# Interface swaps in a minibinder against a DUF1684 protein

The target is a DUF1684 domain-containing protein from a Flavobacteriales bacterium.

Target sequence: MMLRGLIALLFIGKLFSAQAQASNEQWLTGLNAYWEEINAEYSDPMHSPLLAEDRSHFTELERFEPNSTFAVTAQFKAKKGKEFGMRTSTDRMPIYQTVGRLSFKINGKKYKLTAYRNVELGKQEEYANYYFVPFTDLTNGDDTYGGGRYIDLEGPLEKNVALDFNRAYNPYCAYNAKYSCPVPPSGNHLNIKVLAGVKMAHE

Starting binder: NEEAKEKLRRDRRRFFIRMLQYPEVTKEDRKEIKALVKEKLDADDVAGGREVFFEWKEKLDKEYREHKARQ

The two are predicted to dock like this:
């Protein structure tokens, strides 16, 4: 009873407070819960992006050790852009829209990422505050998938946004070429090794 | 029960977000999936609601396999 209430409050707190940095224990609890849910998804044949053979051996995704250096508070500057066709791993170009810029620091150095929304999905009320942050960094093609990684944000996005690279996950294309995955725009490249989140898929 | 229906709604949300990575899913497809899941939820048929996702995933996987076989 009380444990379910605590978990719900932690998720609600993250949705309502872009500045919130939970205590280290609360942060790790939330991060572990996030990855437990993802691992359960990957184990489930109804939802998994894995090839059936890979799923039969799946236990958990390989990840970097949790590292709070890569759990930052970003300053969000809203700037609604024009709708555009986002490149994917196929000929498909789904319509996205820039919603603003996230500015943050890692080890004292400044970085920026653009946050996007899928226009068609965002027309539905349930998804109006879902945002997408595709990115590349210097780990891609070595420790992490060559096509970059994704972070999902749930909003509304206020002045300060919790941006946690420990939650970075792979495009489904890392596991199966049948998918059509957004290619991180060139402006969403971080000239640093982001040693957090999911590692390269193994076979 | 209500917990199971809430899980189905969370599964639906996650599924629609992940569908953004499926090649040939149209907005009409998404409307159909949403309507089918709602019909099952209204009927208290949680298992049937989960089956909607499985059937769509199998359809997309079959289309991909057939596409690859033609190449």

All structures and binding changes here are computed predictions, not laboratory observations.

## Arg18Asn + Gln21Leu

Making Arg18Asn + Gln21Leu in the binder's first helix gives a large predicted loss against the starting design. Arg18 forms a salt bridge with target Asp152 and rests against target Tyr169 and Tyr172. Gln21 hydrogen-bonds to that same Tyr172 through the target's backbone.

The variant cannot be placed reliably, so its new contacts are unknown. Asparagine lacks arginine's charge and reach, and leucine's side chain cannot hydrogen-bond, so either swap could be responsible. The start remains the incumbent, the best design so far.

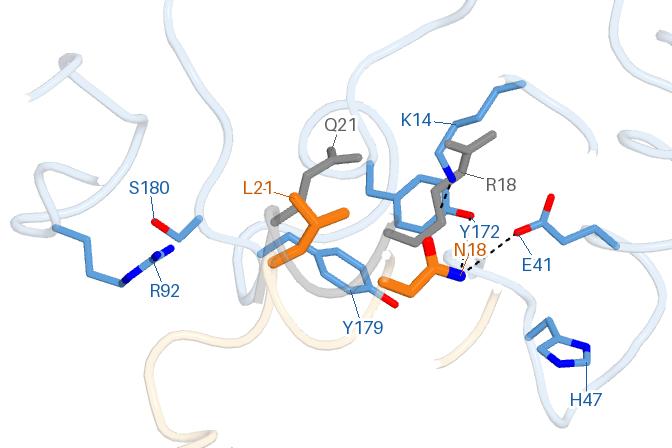
Arg18Asn + Gln21Leu near target Tyr172, Tyr179 and Ser180, with old side chains gray, new ones orange and target residues blue. These views use one predicted model apiece and draw its polar contacts as dashes; a bond that most other predictions lack is treated as absent in the text.

## Lys57Phe

With Lys57Phe in the binder's third helix, the modelled interaction gets weaker. Lys57 sits near target Lys178, so removing its charge might be expected to ease repulsion. No dependable complex emerges to show what phenylalanine does instead, leaving the loss unexplained. Lys57 stays.

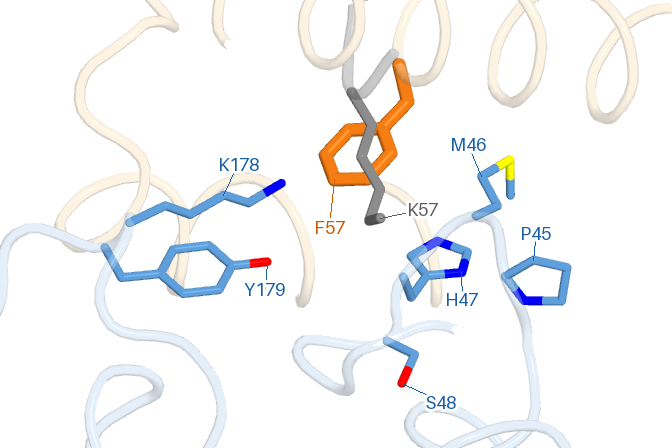
Lys57Phe with target Pro45, Met46, His47 and Lys178.

## Phe53Leu

Phe53Leu, also in the third helix, brings a predicted gain. The phenylalanine only grazes target His47, and the leucine only grazes target Met46, so direct contacts say little about why. This design becomes the incumbent.

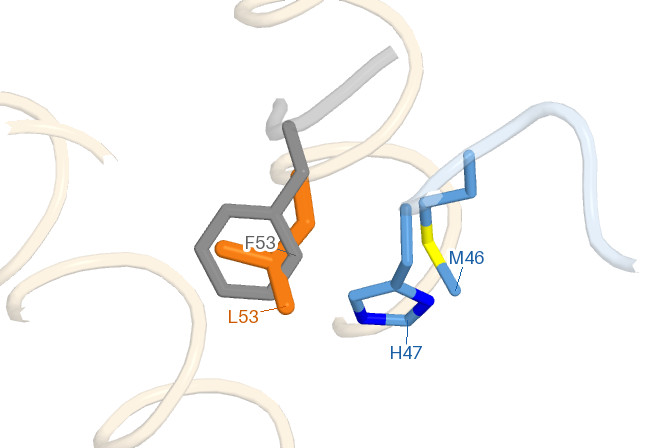
Phe53Leu beside target Met46 and His47.

## Arg14His + Phe54Asp

The pair Arg14His + Phe54Asp makes the modelled interaction much weaker. In the incumbent, first-helix Arg14 forms a salt bridge with target Glu41, and third-helix Phe54 lies against target Met46.

The variant's binding position is uncertain. Mostly neutral histidine is probably a poor salt-bridge partner, and aspartate would put a charge against a greasy methionine, but the two costs cannot be separated here. Neither swap is kept.

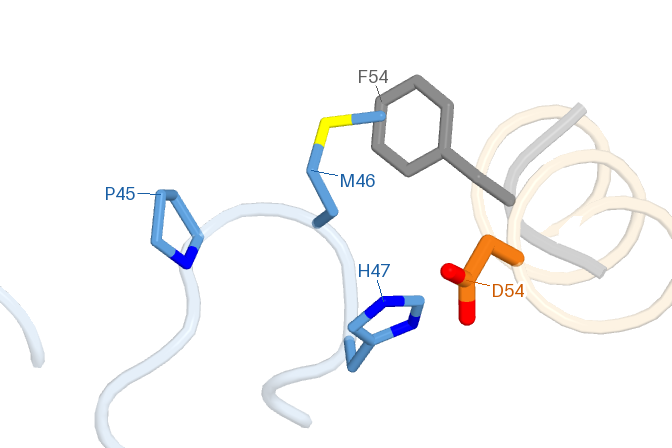
Phe54Asp with target Pro45, Met46 and His47.

## Phe54Leu

Changing the same third-helix position by Phe54Leu yields a predicted gain. Leucine keeps the contact with target Met46 and adds target Pro45, while binder Asp11 now also reaches Met46. A smaller side chain that is still hydrophobic may let this target loop settle more closely against the binder. Leu54 joins Leu53 in the incumbent.

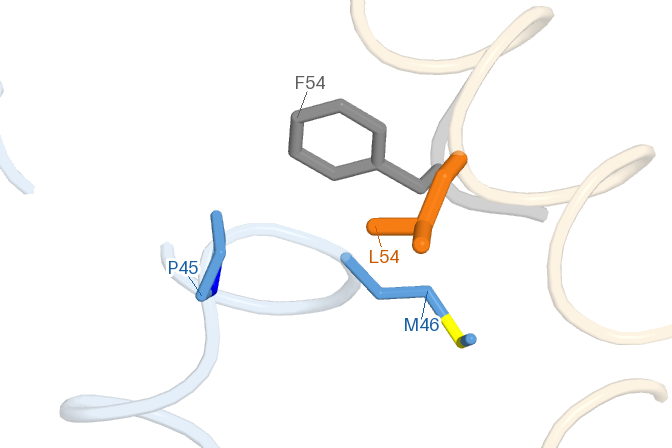
Phe54Leu next to target Pro45 and Met46.

## Gln21Leu

On its own, Gln21Leu produces a large predicted loss. Besides hydrogen-bonding to the backbone of target Tyr172, the glutamine nestles against target Tyr172 and Cys181, and its own backbone bonds to that of target Ser180.

There is no trustworthy model of the bound leucine variant. Losing the side-chain amide plausibly unsettles this whole cluster. The swap is costly even without Arg18Asn, whose separate effect remains unknown, and Gln21 is retained.

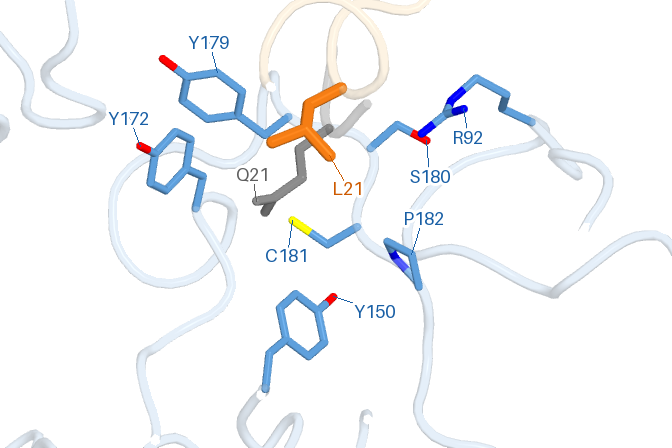
Gln21Leu among target Tyr172, Ser180 and Cys181.

## Arg14Met

The modelled interaction weakens with Arg14Met in the first helix. Methionine touches target Glu41 and His47 but cannot reproduce arginine's salt bridge to Glu41. Binder Arg18 picks up a bridge to that glutamate, apparently without making up the difference. The incumbent keeps Arg14.

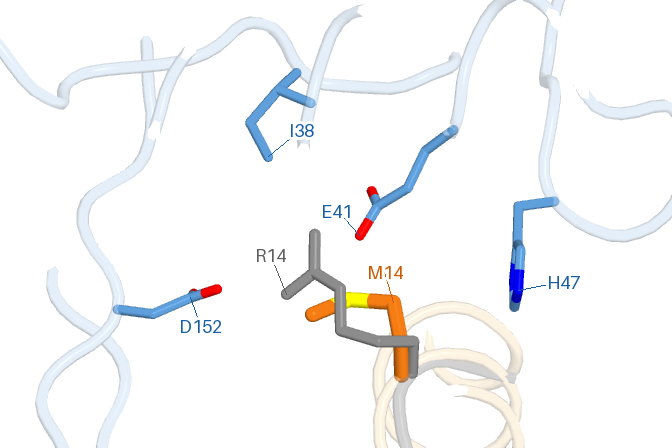
Arg14Met with target Ile38, Glu41 and His47.

## Leu20Met

Leu20Met, near the end of the first helix, leads to a large predicted loss. Both residues contact target Asn118 and Leu121 and hydrogen-bond through their backbone to target Arg92. Elsewhere, binder Lys57 loses a hydrogen bond to the backbone of target Pro45 and ends up near positively charged target Lys178.

That shift may contribute, but the local contacts do not explain so large a drop. The swap is discarded.

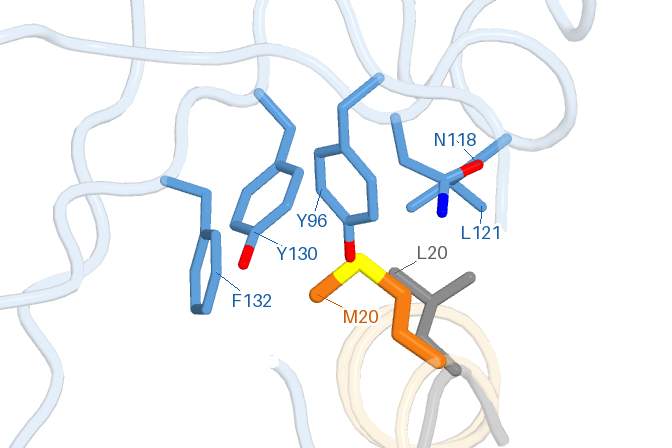
Leu20Met near target Asn118, Leu121 and Tyr130.

## Tyr64Ala

With Tyr64Ala in the third helix, the modelled interaction gets stronger. Alanine still touches target Lys178, as tyrosine does. Binder Lys68 now meets target Ala177, and the backbone of binder Tyr22 gains a hydrogen bond to target Arg92.

Removing the ring may allow a closer fit, even though binder Arg65 now lies near the like charge of target Lys178. Ala64 is carried forward.

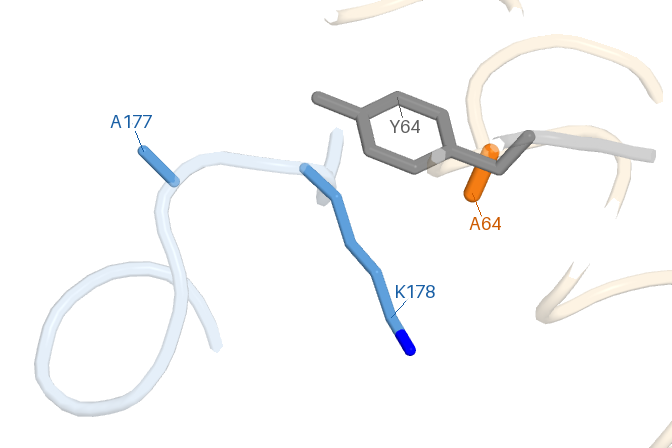
Tyr64Ala beside target Ala177 and Lys178.

## Leu20Phe + His67Phe

Combining Leu20Phe + His67Phe leaves the modelled interaction about the same. Binder position 20 keeps its backbone bond to target Arg92 but trades target Asn118 and Leu121 for Phe132, Tyr150 and Pro182. Third-helix position 67 touches target Thr90 either way.

Binder Phe16 and Arg30 find new packing, while binder Arg13 and Tyr22 lose hydrogen bonds. These changes may cancel, though neither swap is shown to be neutral alone. The incumbent stands.

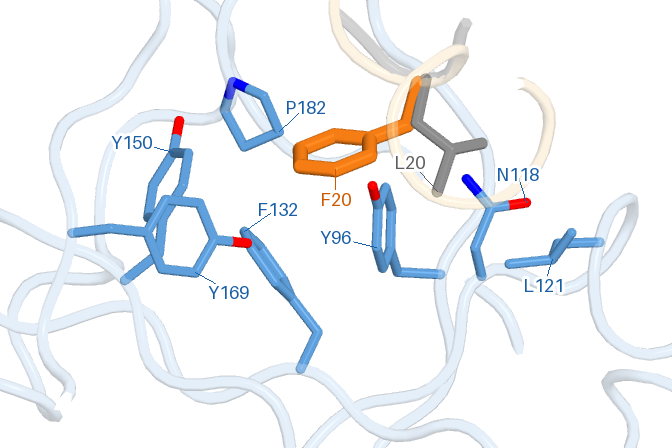
Leu20Phe with target Asn118, Leu121, Phe132, Tyr150 and Pro182.

## Arg13Trp + Phe15Met

Two first-helix swaps, Arg13Trp + Phe15Met, give a large predicted loss. Arg13 forms a salt bridge with target Glu154, hydrogen-bonds to the backbone of target Glu126 and leans on target Tyr127. Phe15 merely brushes target Met46 and His47.

The new complex is too uncertain to interpret. Losing arginine's polar contacts is a plausible cause, but Phe15Met may contribute too. Both are dropped.

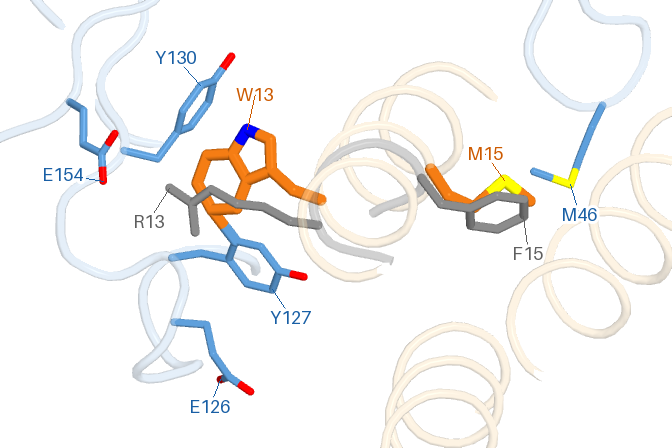
Arg13Trp + Phe15Met with target Met46, Glu126, Tyr127 and Glu154.

## Asp11Pro

Asp11Pro leaves the modelled interaction far weaker. The aspartate touches target Met46 and His47 and hydrogen-bonds to the histidine. Proline contacts target Glu41 and His47 without that bond.

Proline also lacks the backbone NH that a helix needs, so it may distort the binder's first helix. Consistent with that, binder Arg10 gains a salt bridge to target Glu37, while binder Phe16, Tyr22 and Arg30 lose contacts. Asp11 remains.

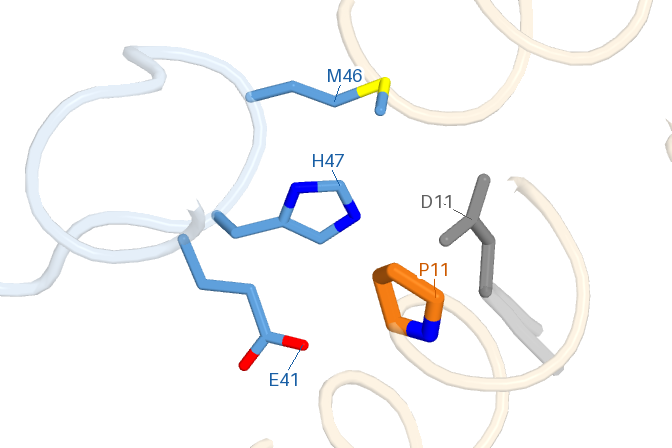
Asp11Pro near target Glu41, Met46 and His47.

## Arg13Asn

Arg13Asn results in a predicted loss. Asparagine stays against target Tyr127 and hydrogen-bonds to it, but gives up the links to target Glu154 and the Glu126 backbone. A salt bridge to Glu126 also passes from binder Arg12 to Lys34. The site seems to favor arginine's length and charge, and the incumbent is unchanged.

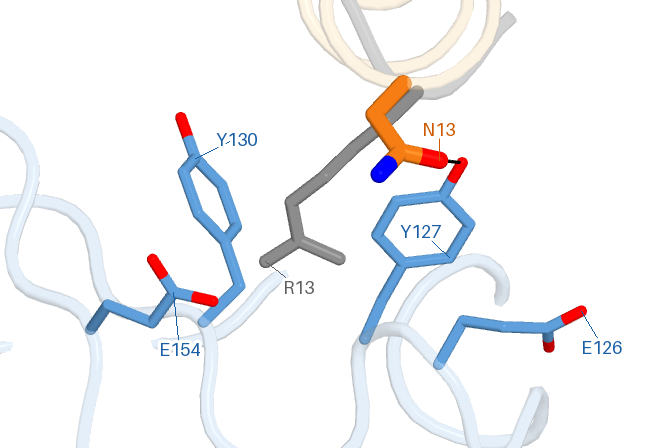
Arg13Asn with target Glu126, Tyr127 and Glu154.

## Phe16Val + Arg30Tyr

Together, Phe16Val + Arg30Tyr strengthen the modelled interaction. In the first helix, valine keeps phenylalanine's contact with target Tyr127 but not with Leu121. In the second, tyrosine gives up arginine's salt bridge to target Glu120 and only skims target Gln124. Binder Arg14 gains contact with target His47, while binder Lys57 loses its bond to the target Pro45 backbone.

These mostly lost contacts do not account for the gain, and neither swap can be credited alone. Both enter the incumbent.

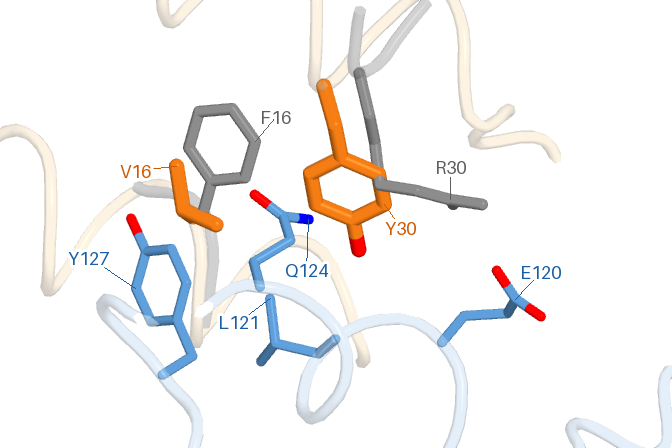
Phe16Val + Arg30Tyr with target Glu120, Leu121, Gln124 and Tyr127.

## Arg65Glu

Reversing a third-helix charge with Arg65Glu makes no clear predicted difference. Arginine sits near the like charge of target Lys178, whereas glutamate packs against that lysine and forms a salt bridge. Water may screen the pair enough that it matters little. Arg65 stays.

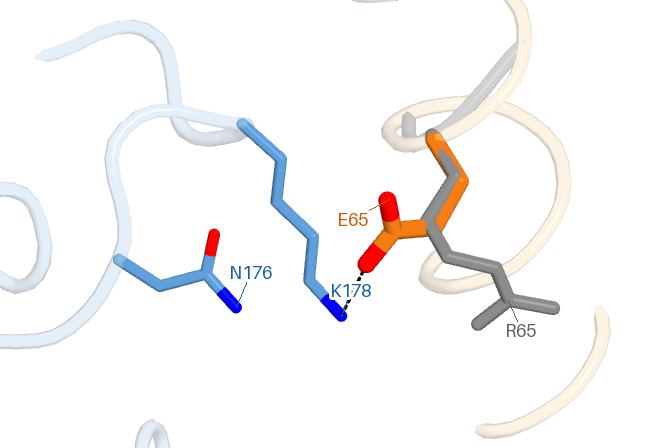
Arg65Glu beside target Asn176 and Lys178.

## The resulting binder and what the target wants

The best design carries Phe16Val + Arg30Tyr + Phe53Leu + Phe54Leu + Tyr64Ala, for a large predicted gain over the start.

Final binder: NEEAKEKLRRDRRRFVIRMLQYPEVTKEDYKEIKALVKEKLDADDVAGGREVLLEWKEKLDKEAREHKARQ

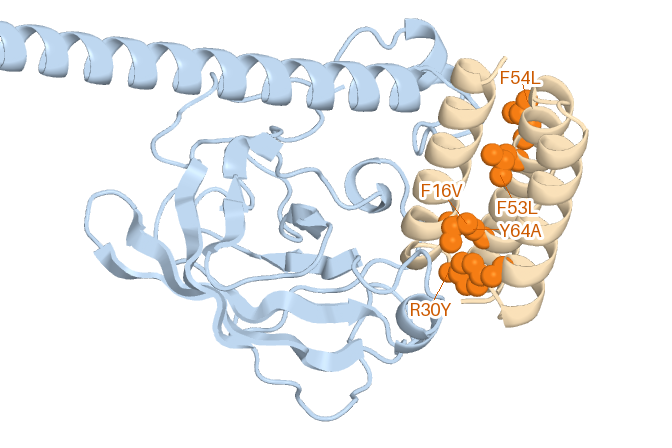
The final complex, with the target pale blue, the binder pale orange and side chains that differ from the start as orange spheres.

The predictions favor an interface carried by the binder's first helix. They prefer arginine at 13 and 14, facing target Glu154 and Glu41, and glutamine at 21, bonding to the backbone of target Tyr172. Binder Arg18 pairs with target Asp152, though it is never changed alone. At binder position 20, leucine does much better than methionine, while phenylalanine is tolerated alongside His67Phe.

On the third helix, the predictions favor smaller nonpolar side chains over the original aromatics: leucine at 53 and 54 by target Met46, and alanine at 64 by target Lys178. Binder Val16 and Tyr30 are supported only as a pair.

They argue against proline at binder position 11, phenylalanine at 57, and removing the charge or amide at 13, 14 or 21. Salt bridges need judging site by site, since adding one from position 65 to target Lys178 brings no clear predicted gain.